Biochemist: The target is a HEAT repeat domain-containing protein from Methanomicrobiales: MAYKWKNRTEVDEAVVVVMNSLDQGPDLSPWLVRTIKAAIADSDPEMGAYFHEEIKKHAPDAVRWFIK

The starting nanobody, numbered sequentially, is: QVQLVESGGGSVQAGGSLRLSCAASGNTSNIAIMGWFRQGPGKEREGVASIWTRSGNTYYTDSVKGRFTISQDNAKNTIYLQMNSLKPEDTAMYFCAGYDTSLRYGNPDTNFHYWGRGTQVTVSS

The two are predicted to dock like this:
């Protein structure tokens, strides 16, 4: 059975992953981006929207990877 | 600190199956993602499969979809890679890796922090 992100704690963890990874340089690893995108694609629309808002607020340099 | 120990590698003929295990020990409470990477002869290391430890969401590289399955046993702090329908192109050293949200700096190519020593998988035709 496929899991979905069901609460904000899971999304907050993913945002921390993005923020910490950007501390190493301007680009996220392609594998990490795909891993995160797959979880977003499986999530409830409400949790996906929350992720996008948190990225805009806390990791704006990552917007180009996740938000179009 | 976290230690990752892989097991289950070996030699098989094409079409065969193997199951890899990666046991994590130490303070695993902040590990958000576990995964499998592989490096074949003369090739760059590539991601194979990943799993979000809290939610269970998975991702696979295209060349293994439908053949490989990543899973976890939370009680044992262990992830698995079930590899079916193996092909010679799957021949590689397979590494377990972990992403820890309490750490800032990881491997510069992948961003993952913890790495096992690897287990060899060899698929002959």
């Amino acid at each position: 059975m496929a899991y979905k992100w069901k609460n904000r704690t899971e999304v907050d963890e993913a945002v921390v992953v993005v923020m910490n990874s950007l501390d190493q340089g301007p680009d996220l690893s392609p594998w990490l981006v795909r891993t995160i995108k797959a979880a977003i694609a499986d999530s409830d629309p409400e949790m996906g929207a929350y992720f996008h808002e948190e990225i805009k607020k806390h990791a704006p340099d990552a917007v180009r990877w996740f938000i179009k | 600190q976290v230690q990752l120990v892989e097991s289950g590698g070996g030699s098989v003929q094409a079409g065969g199956s193997l199951r890899l295990s990666c046991a994590a020990s130490g303070n695993t409470s902040n590990i958000a993602i576990m995964g499998w990477f592989r490096q074949g002869p003369g090739k760059e290391r590539e991601g194979v499969a990943s799993i979000w430890t809290r939610s269970g969401n998975t991702y696979y590289t295209d060349s293994v979809k439908g053949r490989f399955t990543i899973s976890q046993d939370n009680a044992k702090n262990t992830i698995y890679l079930q590899m079916n329908s193996l092909k010679p192109e799957d021949t590689a050293m397979y590494f377990c890796a972990g992403y820890d949200t309490s750490l800032r700096y990881g491997n510069p190519d992948t961003n993952f922090h913890y790495w096992g020593r690897g287990t060899q998988v060899t698929v002959s035709s």

Structural biologist: All structures and binding effects here are computed, not measured.

Biochemist: The first trial mutates the binder with S55M+Y59D+T101Y. In CDR2, S55 grazes the target, while Y59 lies against target W31, R34, T35 and A38, hydrogen-bonding to R34. In CDR3, T101 contacts target V16 and N20. Is this worth synthesizing for tighter binding?

Structural biologist: No, it is predicted to bind far worse, with no reliable pose. Aspartate may cover that largely nonpolar patch poorly, though any of the mutations could be responsible.

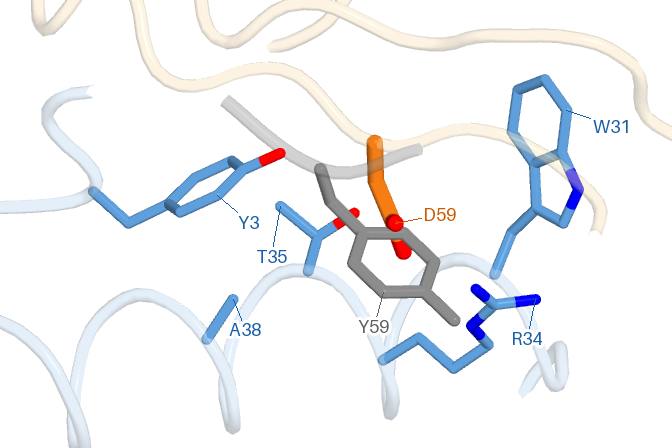
Y59D near target W31, R34, T35 and A38, with the old side chain gray, the new orange and target residues blue. Only one of the repeated predictions is pictured each time, with dashes for its possible hydrogen bonds; the text goes by what most predictions agree on, which may be fewer bonds.

Biochemist: Next is Y99R+F112N in CDR3. Y99 rests on target V17 and hydrogen-bonds to its backbone and S21; F112 brushes target W31 and L32. Would binding suffer?

Structural biologist: Yes, severely, by prediction. No convincing complex forms, perhaps because charged and polar groups replace rings beside greasy residues.

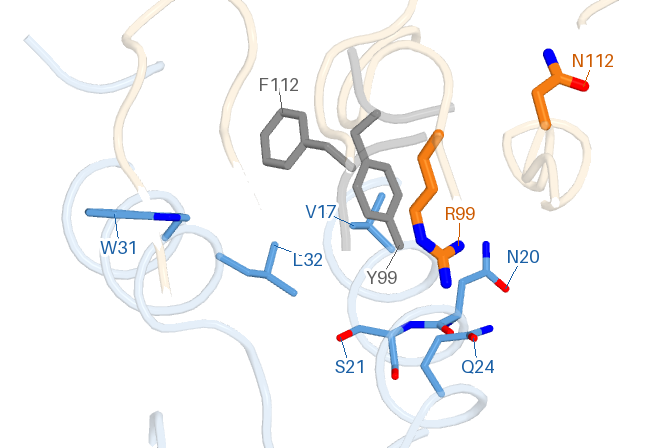
Y99R+F112N near target V17, S21, W31 and L32.

Biochemist: Could N57H+R104A+G106Y weaken the interaction? N57 contacts target A39 and the Y3 backbone. R104 salt-bridges target D23 and bonds to Q24, which G106 skims.

Structural biologist: Yes, the predicted weakening is large. H57 gains a hydrogen bond to target D42, but A104 loses the salt bridge and Y106 finds no stable partner. The lost charge pair plausibly contributes.

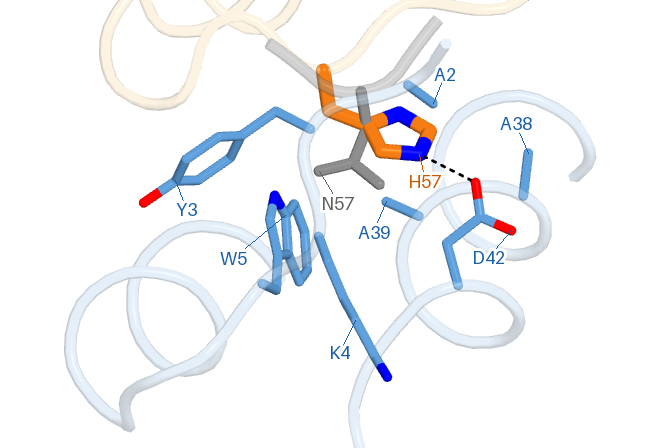
N57H near target Y3, A39 and D42.

Biochemist: Is I33R+R54K worth making? I33, in CDR1, sits against target T35; R54 touches target E10 and salt-bridges E13.

Structural biologist: No, expect much weaker binding; the model cannot place it reliably. Lysine keeps the charge but loses arginine's hydrogen-bonding geometry, and R33 may crowd the helix.

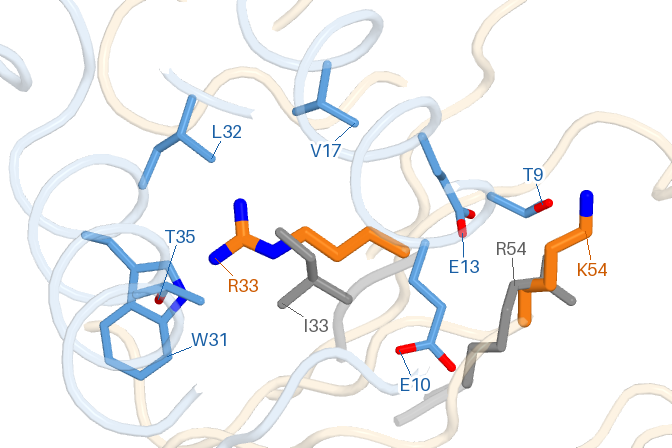
I33R+R54K near target E10, E13 and T35.

Biochemist: Would binding suffer with W52Y+F112Y? W52 nestles among target W5, A14, V17, T35, I36 and A39, bonding to the T35 backbone. F112 grazes target W31 and L32.

Structural biologist: Yes, heavily, and the predicted pose is uncertain. Tyrosine probably cannot fill the indole's pocket, although F112Y may contribute.

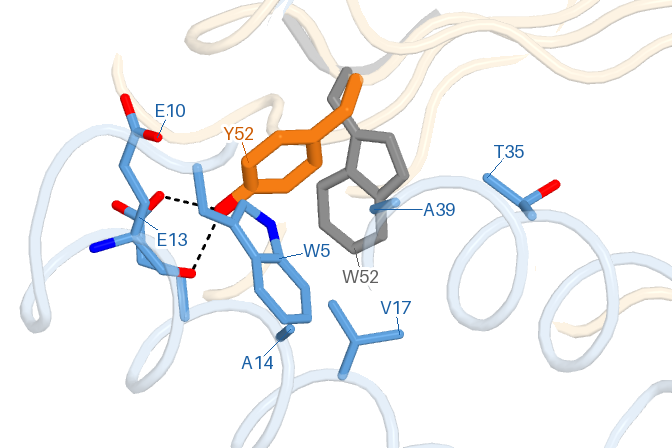
W52Y near target W5, A14, V17, T35 and A39.

Biochemist: Could N57S+Y59M+N111F weaken it? N57 contacts target Y3 and A39, and Y59 covers the target's W31 patch. N111, in CDR3, touches target S21 and L32 and hydrogen-bonds to Q24 and S29.

Structural biologist: Unlikely; the prediction is stronger binding, so this becomes the template. S57 hydrogen-bonds to target D42, and M59 covers the same patch without the R34 bond. F111 lies against target S21, Q24, L28, S29 and L32. Extra nonpolar burial may outweigh the lost hydrogen bonds, but no mutation is isolated.

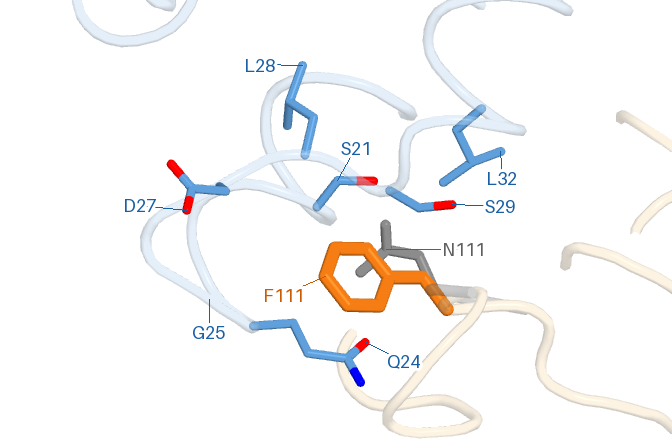
N111F near target S21, Q24, L28, S29 and L32.

Biochemist: On that template, is S57K+Y105F worth synthesizing? S57 touches target A39 and bonds to D42; Y105 leans on target Q24.

Structural biologist: No, predicted binding drops sharply, without a trustworthy pose. Lysine could pair with D42 in principle but may be too long, and F105 loses a hydroxyl.

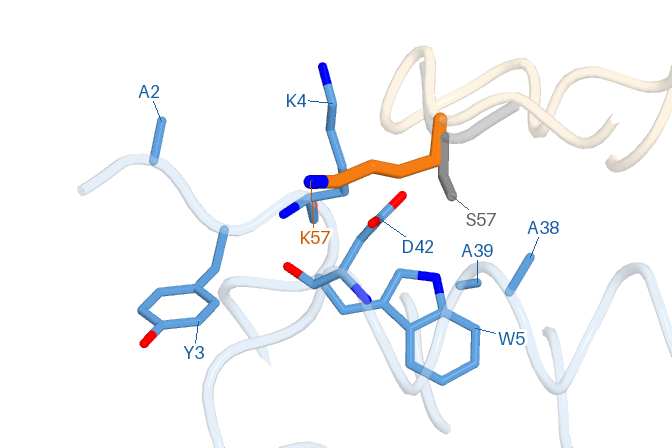
S57K, overlaid on the template's pose, near target K4, A39 and D42.

Biochemist: Would binding suffer with S57N+M59Y+Y99F? S57 bonds to target D42, M59 covers the W31 patch, and Y99 contacts target V17, S21 and L32.

Structural biologist: Yes, greatly; no dependable complex is predicted. Two mutations restore starting residues, which casts suspicion on Y99's lost hydroxyl, though the reversions may matter too.

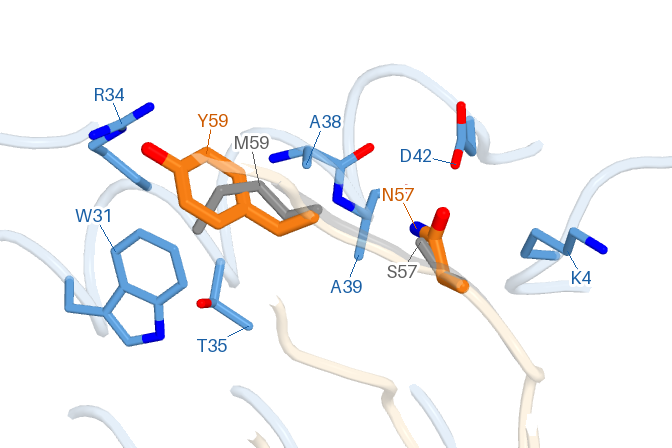
M59Y+S57N, overlaid on the template's pose, near target W31, R34, A39 and D42.

Biochemist: Could R54Y+Y99L weaken it? R54 salt-bridges target E13, and Y99 bonds to target V17 and S21.

Structural biologist: Yes, markedly, with no settled pose predicted. Neither replacement can keep those polar links, and losing both may be too much.

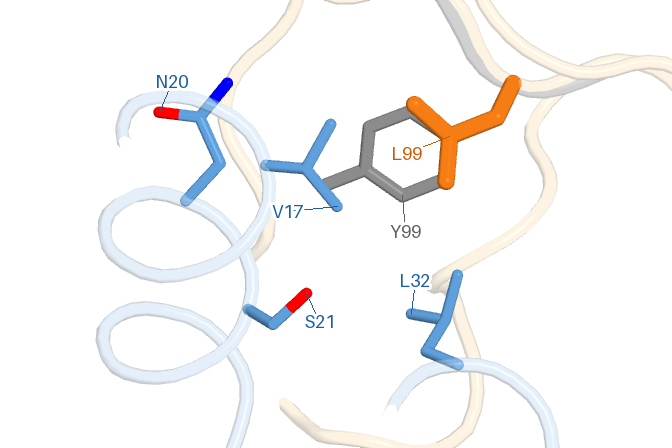
Y99L, overlaid on the template's pose, near target V17, S21 and L32.

Biochemist: Is L103F+D109S worth making? In CDR3, L103's backbone bonds to target N20, and D109 brushes target S29.

Structural biologist: No, it is expected to bind far worse and lacks a credible pose. These light contacts don't explain why.

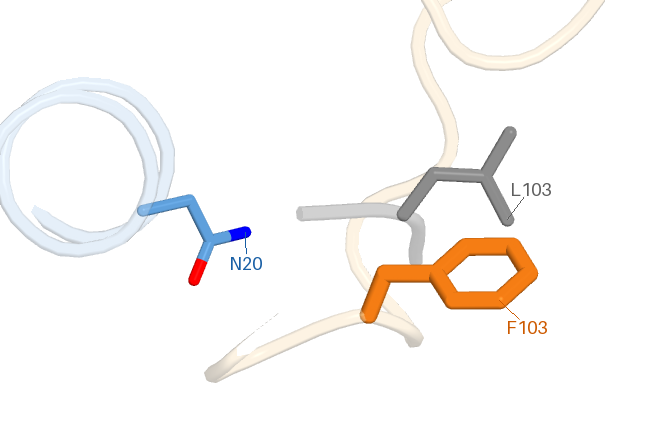
L103F near target N20.

Biochemist: Would binding suffer with Y99W+N107W? Y99 contacts target V17, S21 and L32; N107's backbone bonds to target Q24.

Structural biologist: Yes, drastically in the model, which finds no clear placement. Two bulky indoles might distort CDR3.

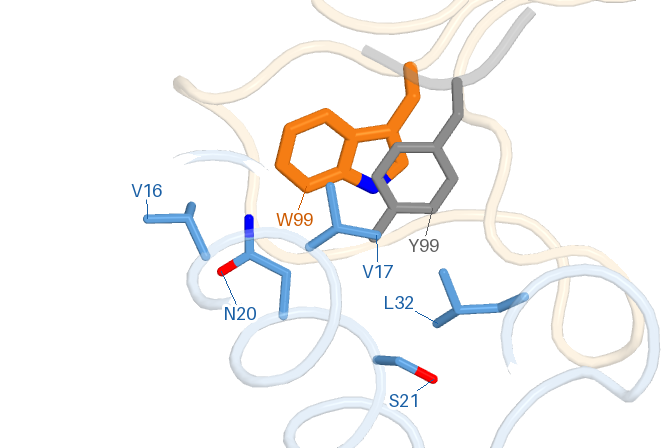
Y99W near target V17, S21 and L32.

Biochemist: Could M59Y+Y105R+G106S weaken it? M59 covers the target's W31 patch, while Y105 and the G106 backbone engage target Q24.

Structural biologist: Yes, the computed loss is large and the pose unreliable. Y59 was accommodated originally, so replacing the ring and flexible glycine beside Q24 may matter more.

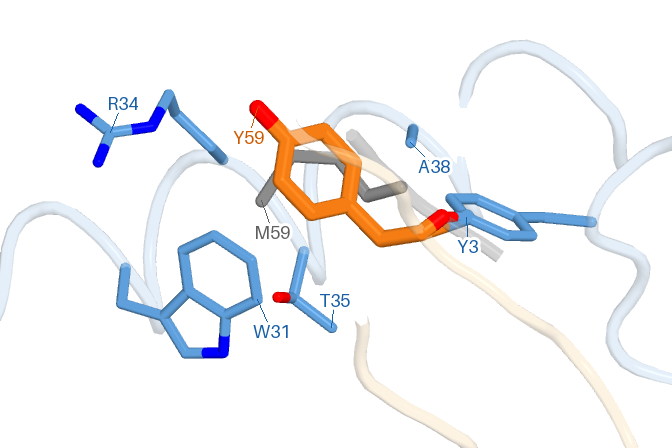
M59Y near target W31, R34, T35 and A38.

Biochemist: Is Y99L+D109Y worth synthesizing? Y99 bonds to target V17 and S21; D109 skims target S29.

Structural biologist: No, predicted binding is much poorer, with no firm pose. Leucine gives up those bonds, and Y109 may disturb the loop.

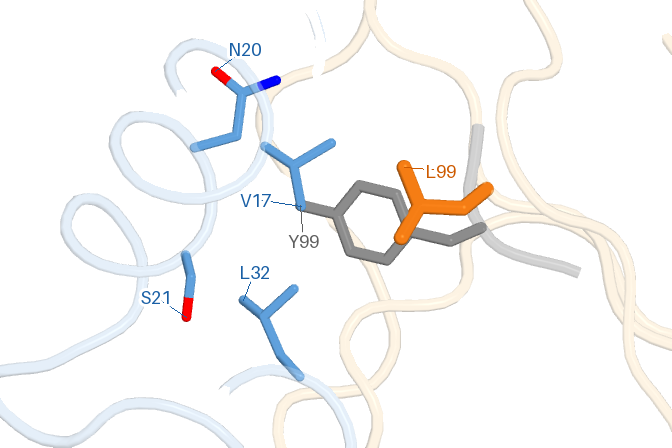
Y99L near target V17, S21 and L32.

Biochemist: Would binding suffer with M59Y+F111G? M59 covers the target's W31 patch; F111 spans target S21, Q24, L28, S29 and L32.

Structural biologist: Yes, predicted binding falls steeply. Y59 regains its bond to target R34, but G111 only grazes Q24 and L32. The vacated space is the likelier cause.

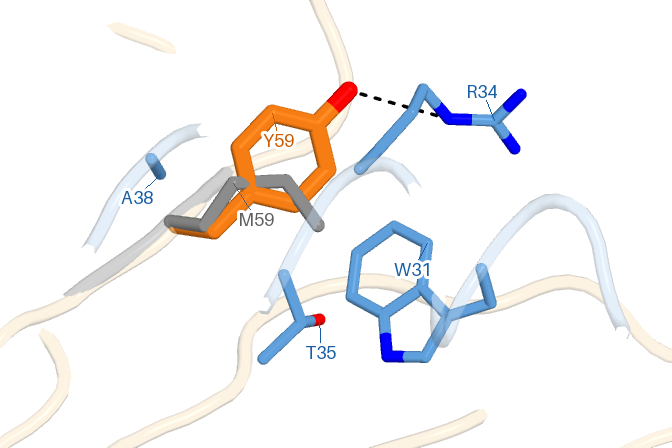
M59Y near target W31, R34, T35 and A38.

Biochemist: Could Y99L+Y105R weaken it? Y99 contacts target V17, S21 and L32, and Y105 rests on target Q24.

Structural biologist: Yes, considerably; the prediction yields no secure pose. Removing both rings may leave CDR3 poorly supported.

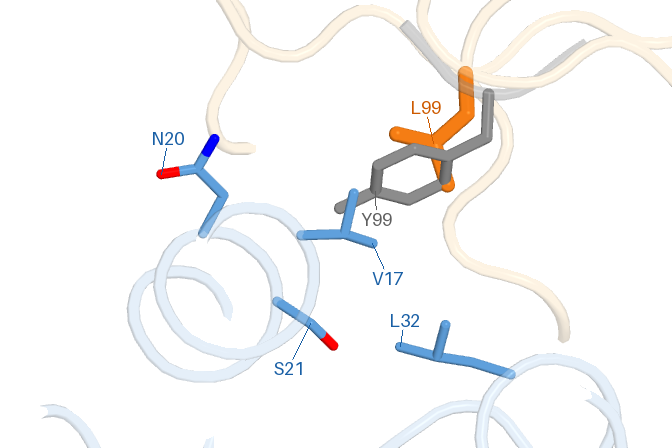
Y99L beside target V17, N20, S21 and L32.

Biochemist: Is Y99L+T101R worth making? Y99 bonds to target V17 and S21; T101 touches target V16, and its backbone bonds to N20.

Structural biologist: Yes, it is predicted to bind better and becomes the template. L99 keeps only the V17 contact, while R101 retains the N20 bond and salt-bridges target E13. Since Y99L fares badly with other partners, that bridge plausibly compensates, though neither mutation appears alone.

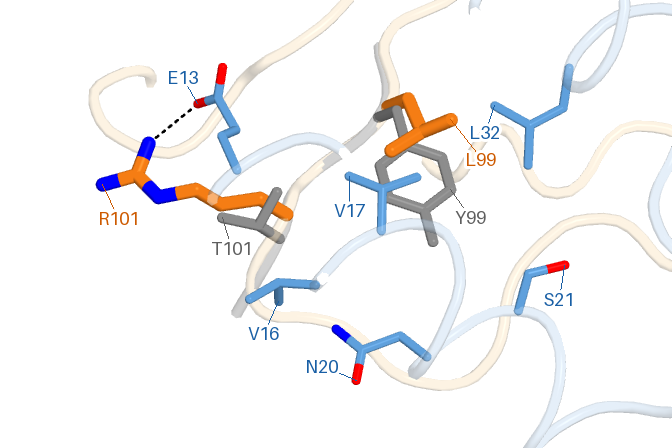
T101R+Y99L near target E13, V16, V17 and N20.

Biochemist: Which design is best overall?

Structural biologist: This one, carrying N57S+Y59M+Y99L+T101R+N111F, with a confident modelled interface and far better predicted binding than the start: QVQLVESGGGSVQAGGSLRLSCAASGNTSNIAIMGWFRQGPGKEREGVASIWTRSGSTMYTDSVKGRFTISQDNAKNTIYLQMNSLKPEDTAMYFCAGLDRSLRYGNPDTFFHYWGRGTQVTVSS

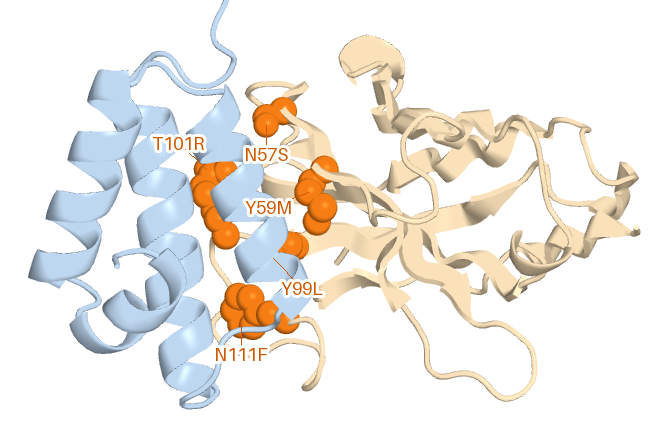
The final complex, target pale blue and binder pale orange, with side chains that differ from the start as orange spheres.

Biochemist: What does this target want from a binder?

Structural biologist: The predictions favor nonpolar coverage of its helices: binder W52 in the pocket around target A14, I36 and A39, M59 across target W31 to A38, and F111 near target V17 to Q24. They also favor arginines facing acids, with binder R54 and R101 at target E13, and R104 at D23. Small, polar S57 suits target D42, and binder Y105 stays against target Q24. At binder position 99, tyrosine appears to serve, as does leucine alongside R101.

Since mutations come in groups, the warnings are tentative. The predictions discourage shrinking binder W52 or F111, removing those arginines, charging positions 33 or 59, and adding bulky rings at 103, 106, 107 or 109.